# An antibody Fv against a polymerase beta nucleotidyltransferase domain

The target is a polymerase beta nucleotidyltransferase domain-containing protein from Ignavibacteria: MKDERLNNIVKILIDKLHPKKLILFGSRGKEVASFNSDYDIAVDTNQISIREKRELKEKIDEIIGLHKFDLVFLKEVEKGFADLIQKTGKVIYER

The starting Fv, with heavy chain (HC) and light chain (LC) each numbered sequentially: VH: EVQLQQSGAELVKPGASVKLSCTSSGFDYDLYYMQWVKQRPEEGLEWIGRIFFYTGETKYDPKFQGKATITVDTSSNTAYLQLNSLTSEDTALYYCTRQDILETYTLDYWGQGTLVTVSA VL: DIQMTQSPASLSASVGETVTITCRASGNIGYRLSWFQQKQGKSPQLLVYSTDNLEDGVPSRFSGSGSGTQYSLKINSLQPEDFGTYYCQHQYGTPLTFGGGTKLEIK

The predicted pose of the binder on its target:
Amino acid sequence: MKDERLNNIVKILIDKLHPKKLILFGSRGKEVASFNSDYDIAVDTNQISIREKRELKEKIDEIIGLHKFDLVFLKEVEKGFADLIQKTGKVIYER
Amino acid sequence: EVQLQQSGAELVKPGASVKLSCTSSGFDYDLYYMQWVKQRPEEGLEWIGRIFFYTGETKYDPKFQGKATITVDTSSNTAYLQLNSLTSEDTALYYCTRQDILETYTLDYWGQGTLVTVSA
Amino acid sequence: DIQMTQSPASLSASVGETVTITCRASGNIGYRLSWFQQKQGKSPQLLVYSTDNLEDGVPSRFSGSGSGTQYSLKINSLQPEDFGTYYCQHQYGTPLTFGGGTKLEIK
């Protein structure tokens, strides 16, 4: 738990989305995290409203400062991309 | 630094229940799985199940459904394994092991094991 | 559920030899395979995670490899402290089943 921002982001995602799965992908989905890496997280959950997504993004933006955060809803993206994330990403939470 | 301390050996009769504990120290956060593993002397390691400390959610190997119940007390950083309806097949060493989700696969801590002996 | 078949069940080798232990999964586990070493009377210890990544403090003579359903642990230049039992475990999804183990004896 060396990355307190990622820790807090994950808690927010679990609390707000009640996901079946969280997957870290991109540079942090590999075992080597780089300095100033962006946060790329995929979530397996039911789709939420645009209002709820906005509120979630605002809460996460308060934490990430100048870092970039990308949240992918696996049920909302093209199947090939979802399959690639699930095949190559690091599963960090699974209900 | 991180230590998992398990409760002491148990000698119990068939049909009874036992509750084992695993207390972690050296950590100050709750995003981790605590897993329980059974080892009979000649059968290797068997995964029993796990609990996610932050949510209390559990998963079990189907073979242990109804046999095992995993719980936590977050105020004491303690996980528990309850084993019901004990038989001679339950005589084994039981390990707890903790894995942080954000340092996944690179932090892996094991308790010292608790021997449960089921004897008439 | 995914079953892990580990071979050989036991193995004798001399110091300085190279040995290989294998695990086969009953389905694709997407590189999510760990290797553990258990010395007699001790708890298991993580050696390799995610197929080919060494845990901190593990000597470089250990290496992991594999893909899909076939995975291996290789120990180069076997040392006396390497004897014990080795287990693989997949982490693709629950249940997180172990292989049957390989008892390595040094002769």

All structures here, and every gain, loss or tie in binding, are computed rather than measured.

## Round 1: HC Y105N and LC G30N

HC Y105N with LC G30N is predicted to improve binding. In CDR-L1, glycine has no steady contact, whereas LC N30 hydrogen-bonds to the backbone of target K87. HC 105, in CDR-H3, has no lasting partner before or after. The new bond may contribute, but neither swap is tested alone. Both enter the working design.

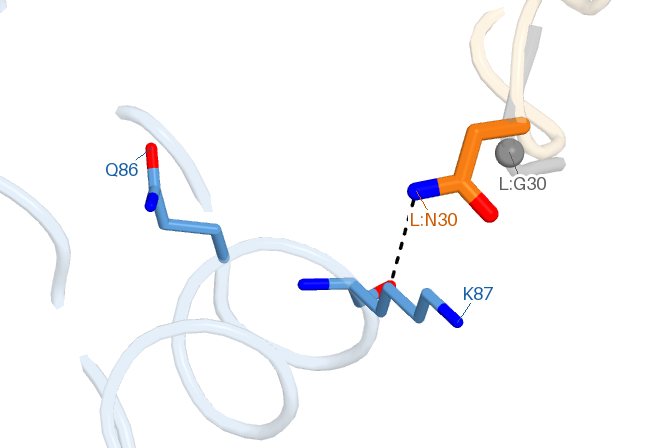
LC G30N near target Q86 and K87, with the old side chain gray, the new one orange and target residues blue. Dashes in these pictures mark polar contacts in a single prediction; the text counts only contacts that most of the models share.

## Round 2: HC E57G, HC N105Y and LC R32S

Computed binding goes down with HC E57G, HC N105Y and LC R32S, and no reliable pose emerges. In the working design, HC E57 hydrogen-bonds to target Y93 and lies against R95, while LC R32 bonds to the backbone of target G89. Glycine and serine probably lack the reach for these jobs, though restoring HC Y105 may also matter. The swaps are dropped.

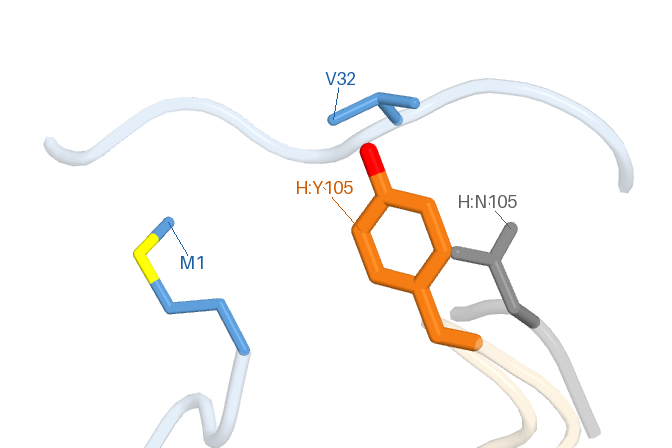
HC N105Y with target M1 and V32.

## Round 3: HC L31M, Y54F and L102M

Together, HC L31M, Y54F and L102M are expected to reduce affinity sharply, and are discarded. The original residues all meet one target helix: HC L31 rests on N7, V10 and K11, HC L102 on L6 and N7, and HC Y54 on K11, I14 and D15. Phenylalanine lacks the hydroxyl for tyrosine's hydrogen bond to D15, and flexible methionines may fit less snugly. The variant's placement is too uncertain to check.

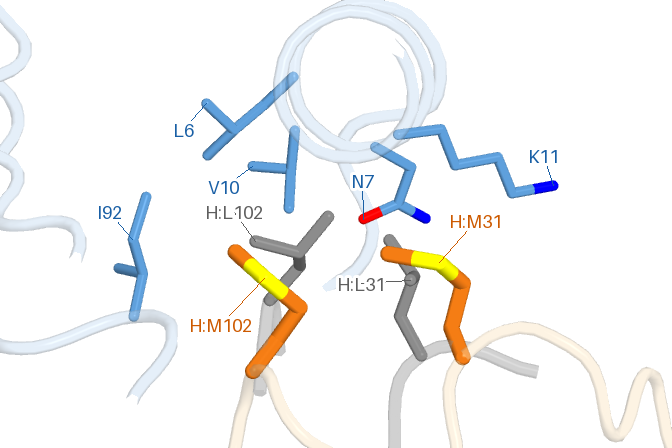
HC L102M and L31M with target L6, N7, V10, K11 and I92.

## Round 4: HC L31Y and L102F

The pair HC L31Y and L102F is predicted to be highly damaging. Aromatic rings replace the CDR-H1 and CDR-H3 leucines that flank target N7. Crowding against the helix is plausible, but without a dependable pose neither ring can be singled out. Both leucines stay.

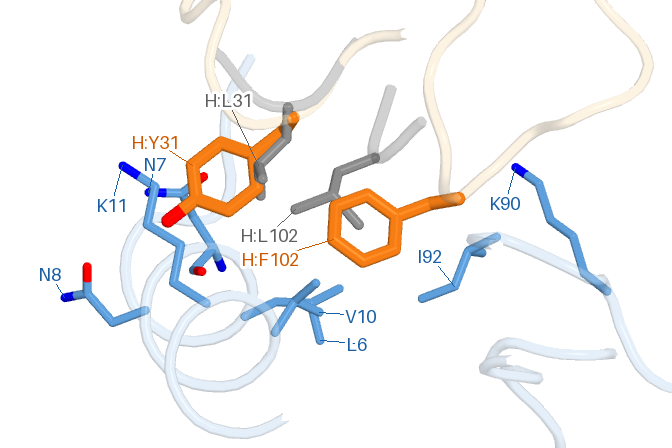
HC L102F and L31Y laid onto the earlier pose, near target L6, N7, V10, K11 and I92.

## Round 5: HC F52V, Y54L and L102F

Combining HC F52V, Y54L and L102F is predicted to impair binding severely. In CDR-H2, HC F52 normally covers target I14 and Y93, linking the helix to a strand. Valine offers less surface, and leucine at HC 54 cannot hydrogen-bond to target D15. These are inferences, since the model cannot place the variant with confidence. Nothing is kept.

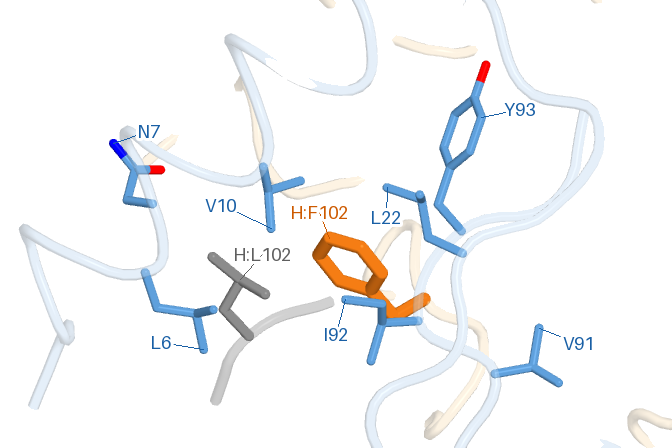
HC L102F laid onto the earlier pose, near target L6, N7, V10 and I92.

## Round 6: HC Y29Q, HC L31H and LC R32D

With HC Y29Q, HC L31H and LC R32D, computed binding goes down steeply and the pose becomes uncertain. HC Y29 had leaned on target K2. Histidine puts a polar ring where leucine met target V10, and aspartate cannot replace LC R32 as a donor to the backbone of target G89. Any of these could contribute, and all are set aside.

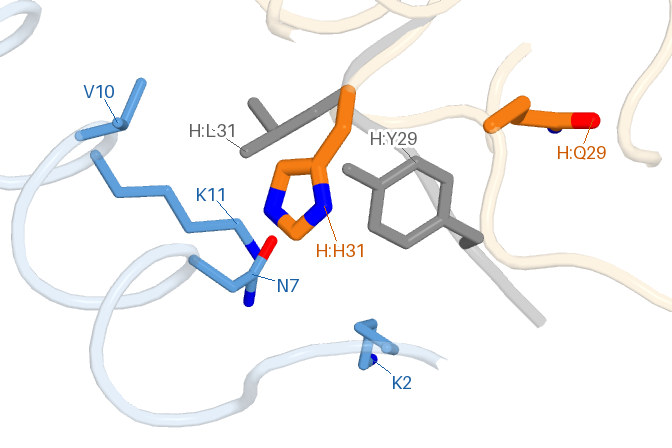
HC L31H and Y29Q laid onto the earlier pose, with target K2, N7, V10 and K11.

## Round 7: HC F52Y, HC T55N and LC N30M

HC F52Y, HC T55N and LC N30M are expected to reduce affinity greatly. HC F52 sits on target I14 and Y93, which HC T55 only grazes, so extra polar groups may be awkward there. Methionine also removes the amide of LC N30, the partner of target K87. No trustworthy pose is available to settle the cause, and the working design stands.

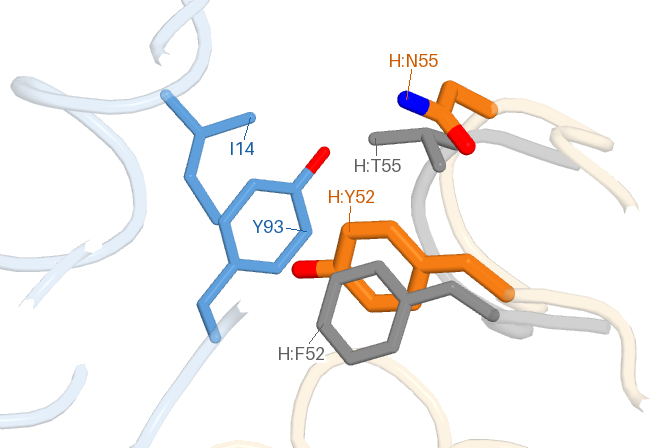
HC F52Y and T55N laid onto the earlier pose, beside target I14 and Y93.

## Round 8: HC Y29D and Y54Q

Pairing HC Y29D with Y54Q is predicted to be very damaging, and the binding mode is unresolved. The first swap removes a ring from target K2, the second from target K11, I14 and D15. Glutamine can still hydrogen-bond, but presumably cannot match tyrosine's broad cover of the helix. Neither swap is retained.

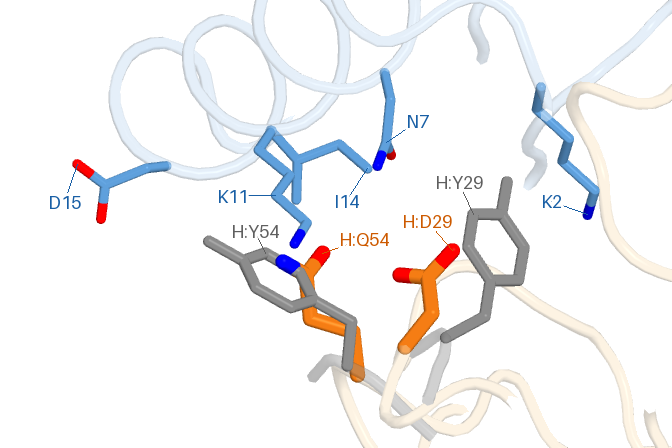
HC Y54Q and Y29D with target K2, N7, K11, I14 and D15.

## Round 9: HC Y29S

On its own, HC Y29S is predicted to be advantageous. Serine only brushes target K2 and N7, but neighboring HC D28 gains a backbone hydrogen bond to K2. Removing the ring may let CDR-H1 settle closer. Tyrosine is thus dispensable here, which casts more suspicion on the accompanying swaps in rounds 6 and 8. HC S29 joins the working design.

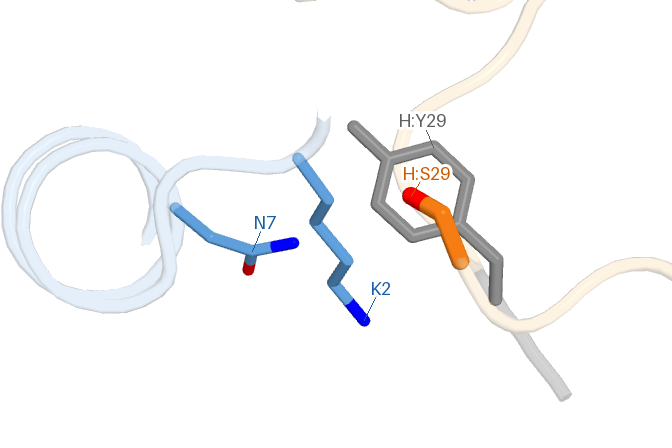
HC Y29S with target K2 and N7.

## Round 10: HC S29L and R50F

HC S29L plus R50F is predicted to impair binding markedly. HC R50 hydrogen-bonds to the backbone of target E94, which a phenylalanine side chain cannot do. Leucine also returns bulk to the spot beside target K2. With no credible pose, the two effects remain inseparable, and both swaps are abandoned.

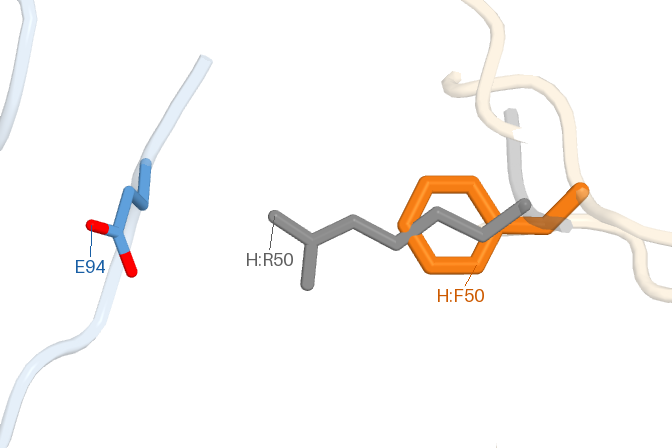
HC R50F with target E94.

## Round 11: HC G56K, HC T106A and LC P95L

The set HC G56K, HC T106A and LC P95L is expected to enhance affinity. None of these positions holds a steady target contact before or after. Elsewhere, HC N105 gains a hydrogen bond to the backbone of target V91, LC R32 forms a salt bridge with target E94, and LC T94 nestles against that glutamate. The effect seems indirect, perhaps through loop shape, and no single swap can be credited. All three are carried forward.

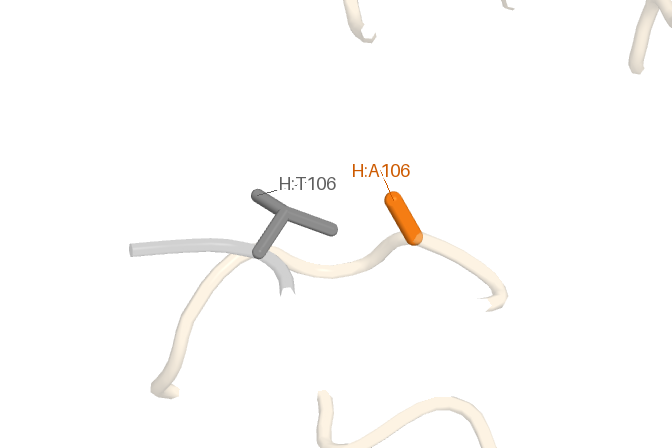
HC T106A with the old binder laid onto the new pose, and no target residue close enough to draw.

## Round 12: HC D28E, R50D and L102F

Computed binding goes down with HC D28E, R50D and L102F. HC E28 trades a backbone bond for a salt bridge with target K2, and HC F102 reaches target V10 as well as L6 and N7. However, HC D50 loses arginine's bond to the backbone of target E94, and LC T94 slips off E94. Losses along the strand may outweigh the added contacts. The swaps are not adopted.

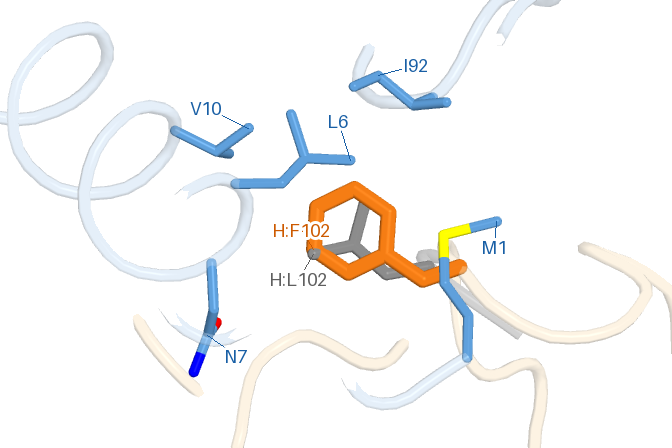
HC L102F with target M1, L6, N7, V10 and I92.

## Round 13: HC D30G, L31I and E57L

HC D30G, L31I and E57L together are expected to reduce affinity substantially. Isoleucine keeps leucine's helix contacts, but glycine forfeits the salt bridge to target K11. HC L57 still touches target R95 but loses the hydrogen bond to Y93. The links from HC N105 to target V91 and LC R32 to target E94 also vanish. New contacts with target K87, I92 and Y93 apparently fail to compensate, so the working design is unchanged.

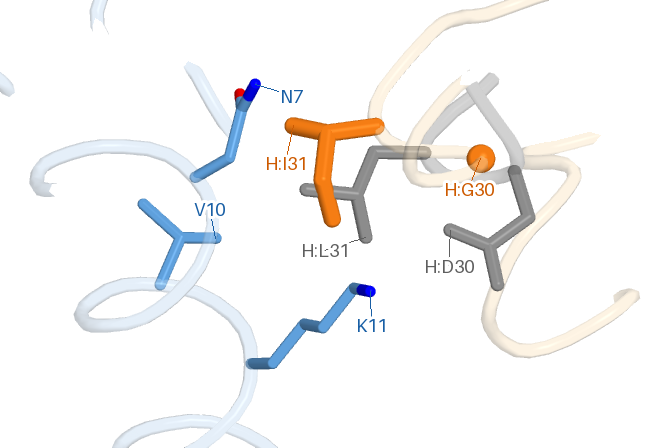
HC L31I and D30G with target N7, V10 and K11.

## Round 14: HC F53V

HC F53V is predicted to be tolerated, with binding about level. Although it lies between HC F52 and Y54, neither residue at this position engages the target steadily, which probably explains the tolerance. HC D28 picks up packing against target K2 without evident benefit. Phenylalanine stays.

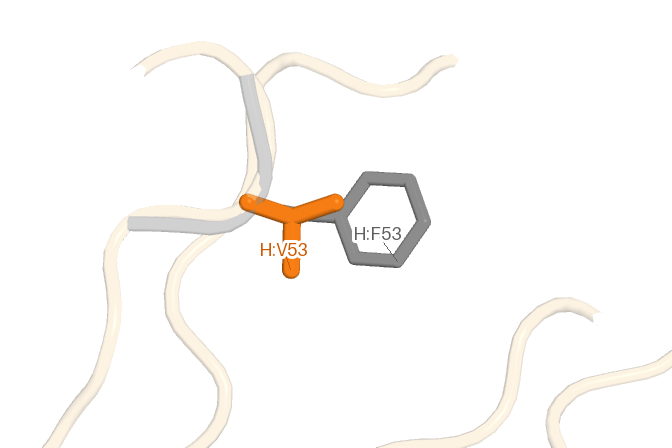
HC F53V, with no target residue close enough to draw.

## Round 15: HC L31Y, F52Y and Y54R

A large drop in computed binding follows HC L31Y, F52Y and Y54R. All three alter side chains that cover the target helix from N7 to D15. Arginine might pair with target D15, but it would also bring positive charge near K11, while the tyrosines add bulk and polarity near V10 and I14. The pose is too doubtful to confirm this, and the set is rejected.

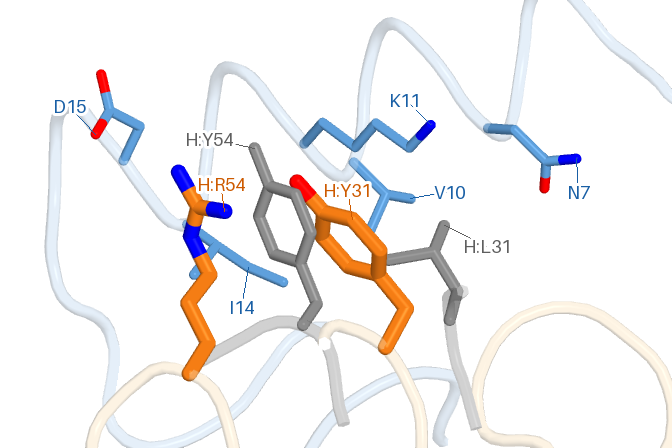
HC L31Y and Y54R with target N7, V10, K11, I14 and D15.

## Round 16: LC N30I

The swap LC N30I is predicted to leave binding essentially unchanged. Isoleucine lies against target K87 instead of hydrogen-bonding to its backbone. That bond therefore seems replaceable by nonpolar contact, and its loss is an unlikely sole explanation for round 7. Asparagine remains in place.

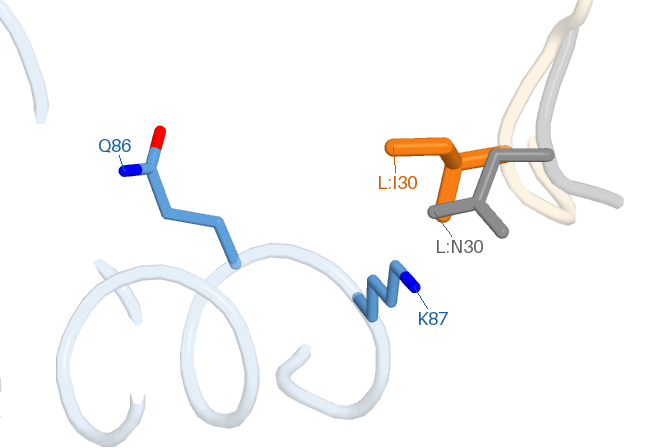
LC N30I with target Q86 and K87.

## Round 17: HC D28F, E103L and N105D

HC D28F, E103L and N105D are predicted to impair binding strongly. HC 28 and 103 lose their backbone hydrogen bonds to target K2 and K90, respectively. HC D105 still touches K90 but loses the bond to target V91, probably because aspartate lacks asparagine's donor group. It also sits near the like charge of target E31. Although HC K59 and LC R32 gain backbone bonds, the light chain's contacts with target E94 disappear. None of the swaps is kept.

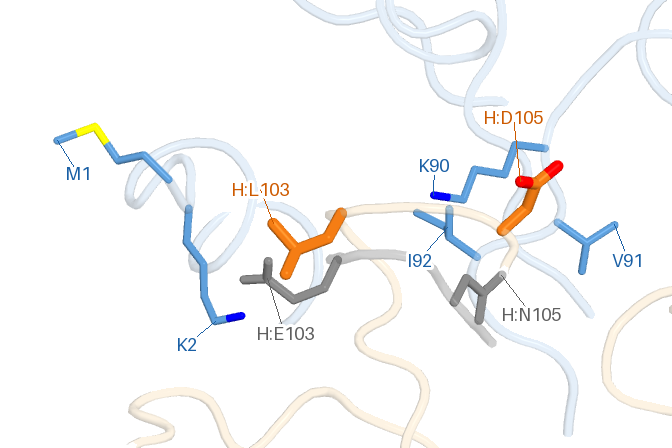
HC N105D and E103L with target M1, K2, K90, V91 and I92.

## The final design

The best design overall comes from round 11: VH: EVQLQQSGAELVKPGASVKLSCTSSGFDSDLYYMQWVKQRPEEGLEWIGRIFFYTKETKYDPKFQGKATITVDTSSNTAYLQLNSLTSEDTALYYCTRQDILETNALDYWGQGTLVTVSA VL: DIQMTQSPASLSASVGETVTITCRASGNINYRLSWFQQKQGKSPQLLVYSTDNLEDGVPSRFSGSGSGTQYSLKINSLQPEDFGTYYCQHQYGTLLTFGGGTKLEIK

It carries HC Y29S, G56K, Y105N and T106A, with LC G30N and P95L. Its predicted binding is far better than that of the starting Fv, and the modelled interface is moderately confident.

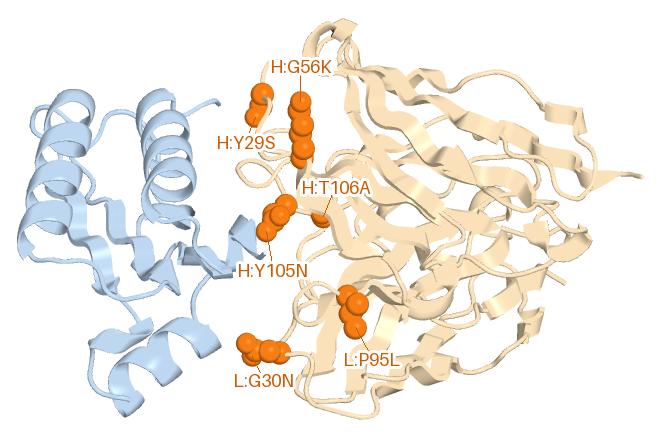
The final complex, with the target pale blue, the binder pale orange and side chains that differ from the start as orange spheres.

## What this target wants from a binder

On the target helix from L6 to D15, the predictions favor leucines at HC 31 and 102, phenylalanine at HC 52, tyrosine at HC 54 and an acid at HC 30 facing K11. These positions change only in combinations, so their individual importance is inferred.

Along target K90 to R95, they favor polar partners. HC Y33, R50 and N105 bond to the target backbone, HC E103 makes a backbone bond with K90, HC E57 bonds to Y93, and LC R32 pairs with E94. HC I101 and LC T94 add packing on target I92 and E94, respectively.

Near target K2, serine is preferred to tyrosine at HC 29. LC 30 accepts asparagine or isoleucine, and HC 53 accepts valine. The predictions argue against reshaping several helix contacts at once, stripping hydrogen-bond partners from the strand, or placing an acid near target E31.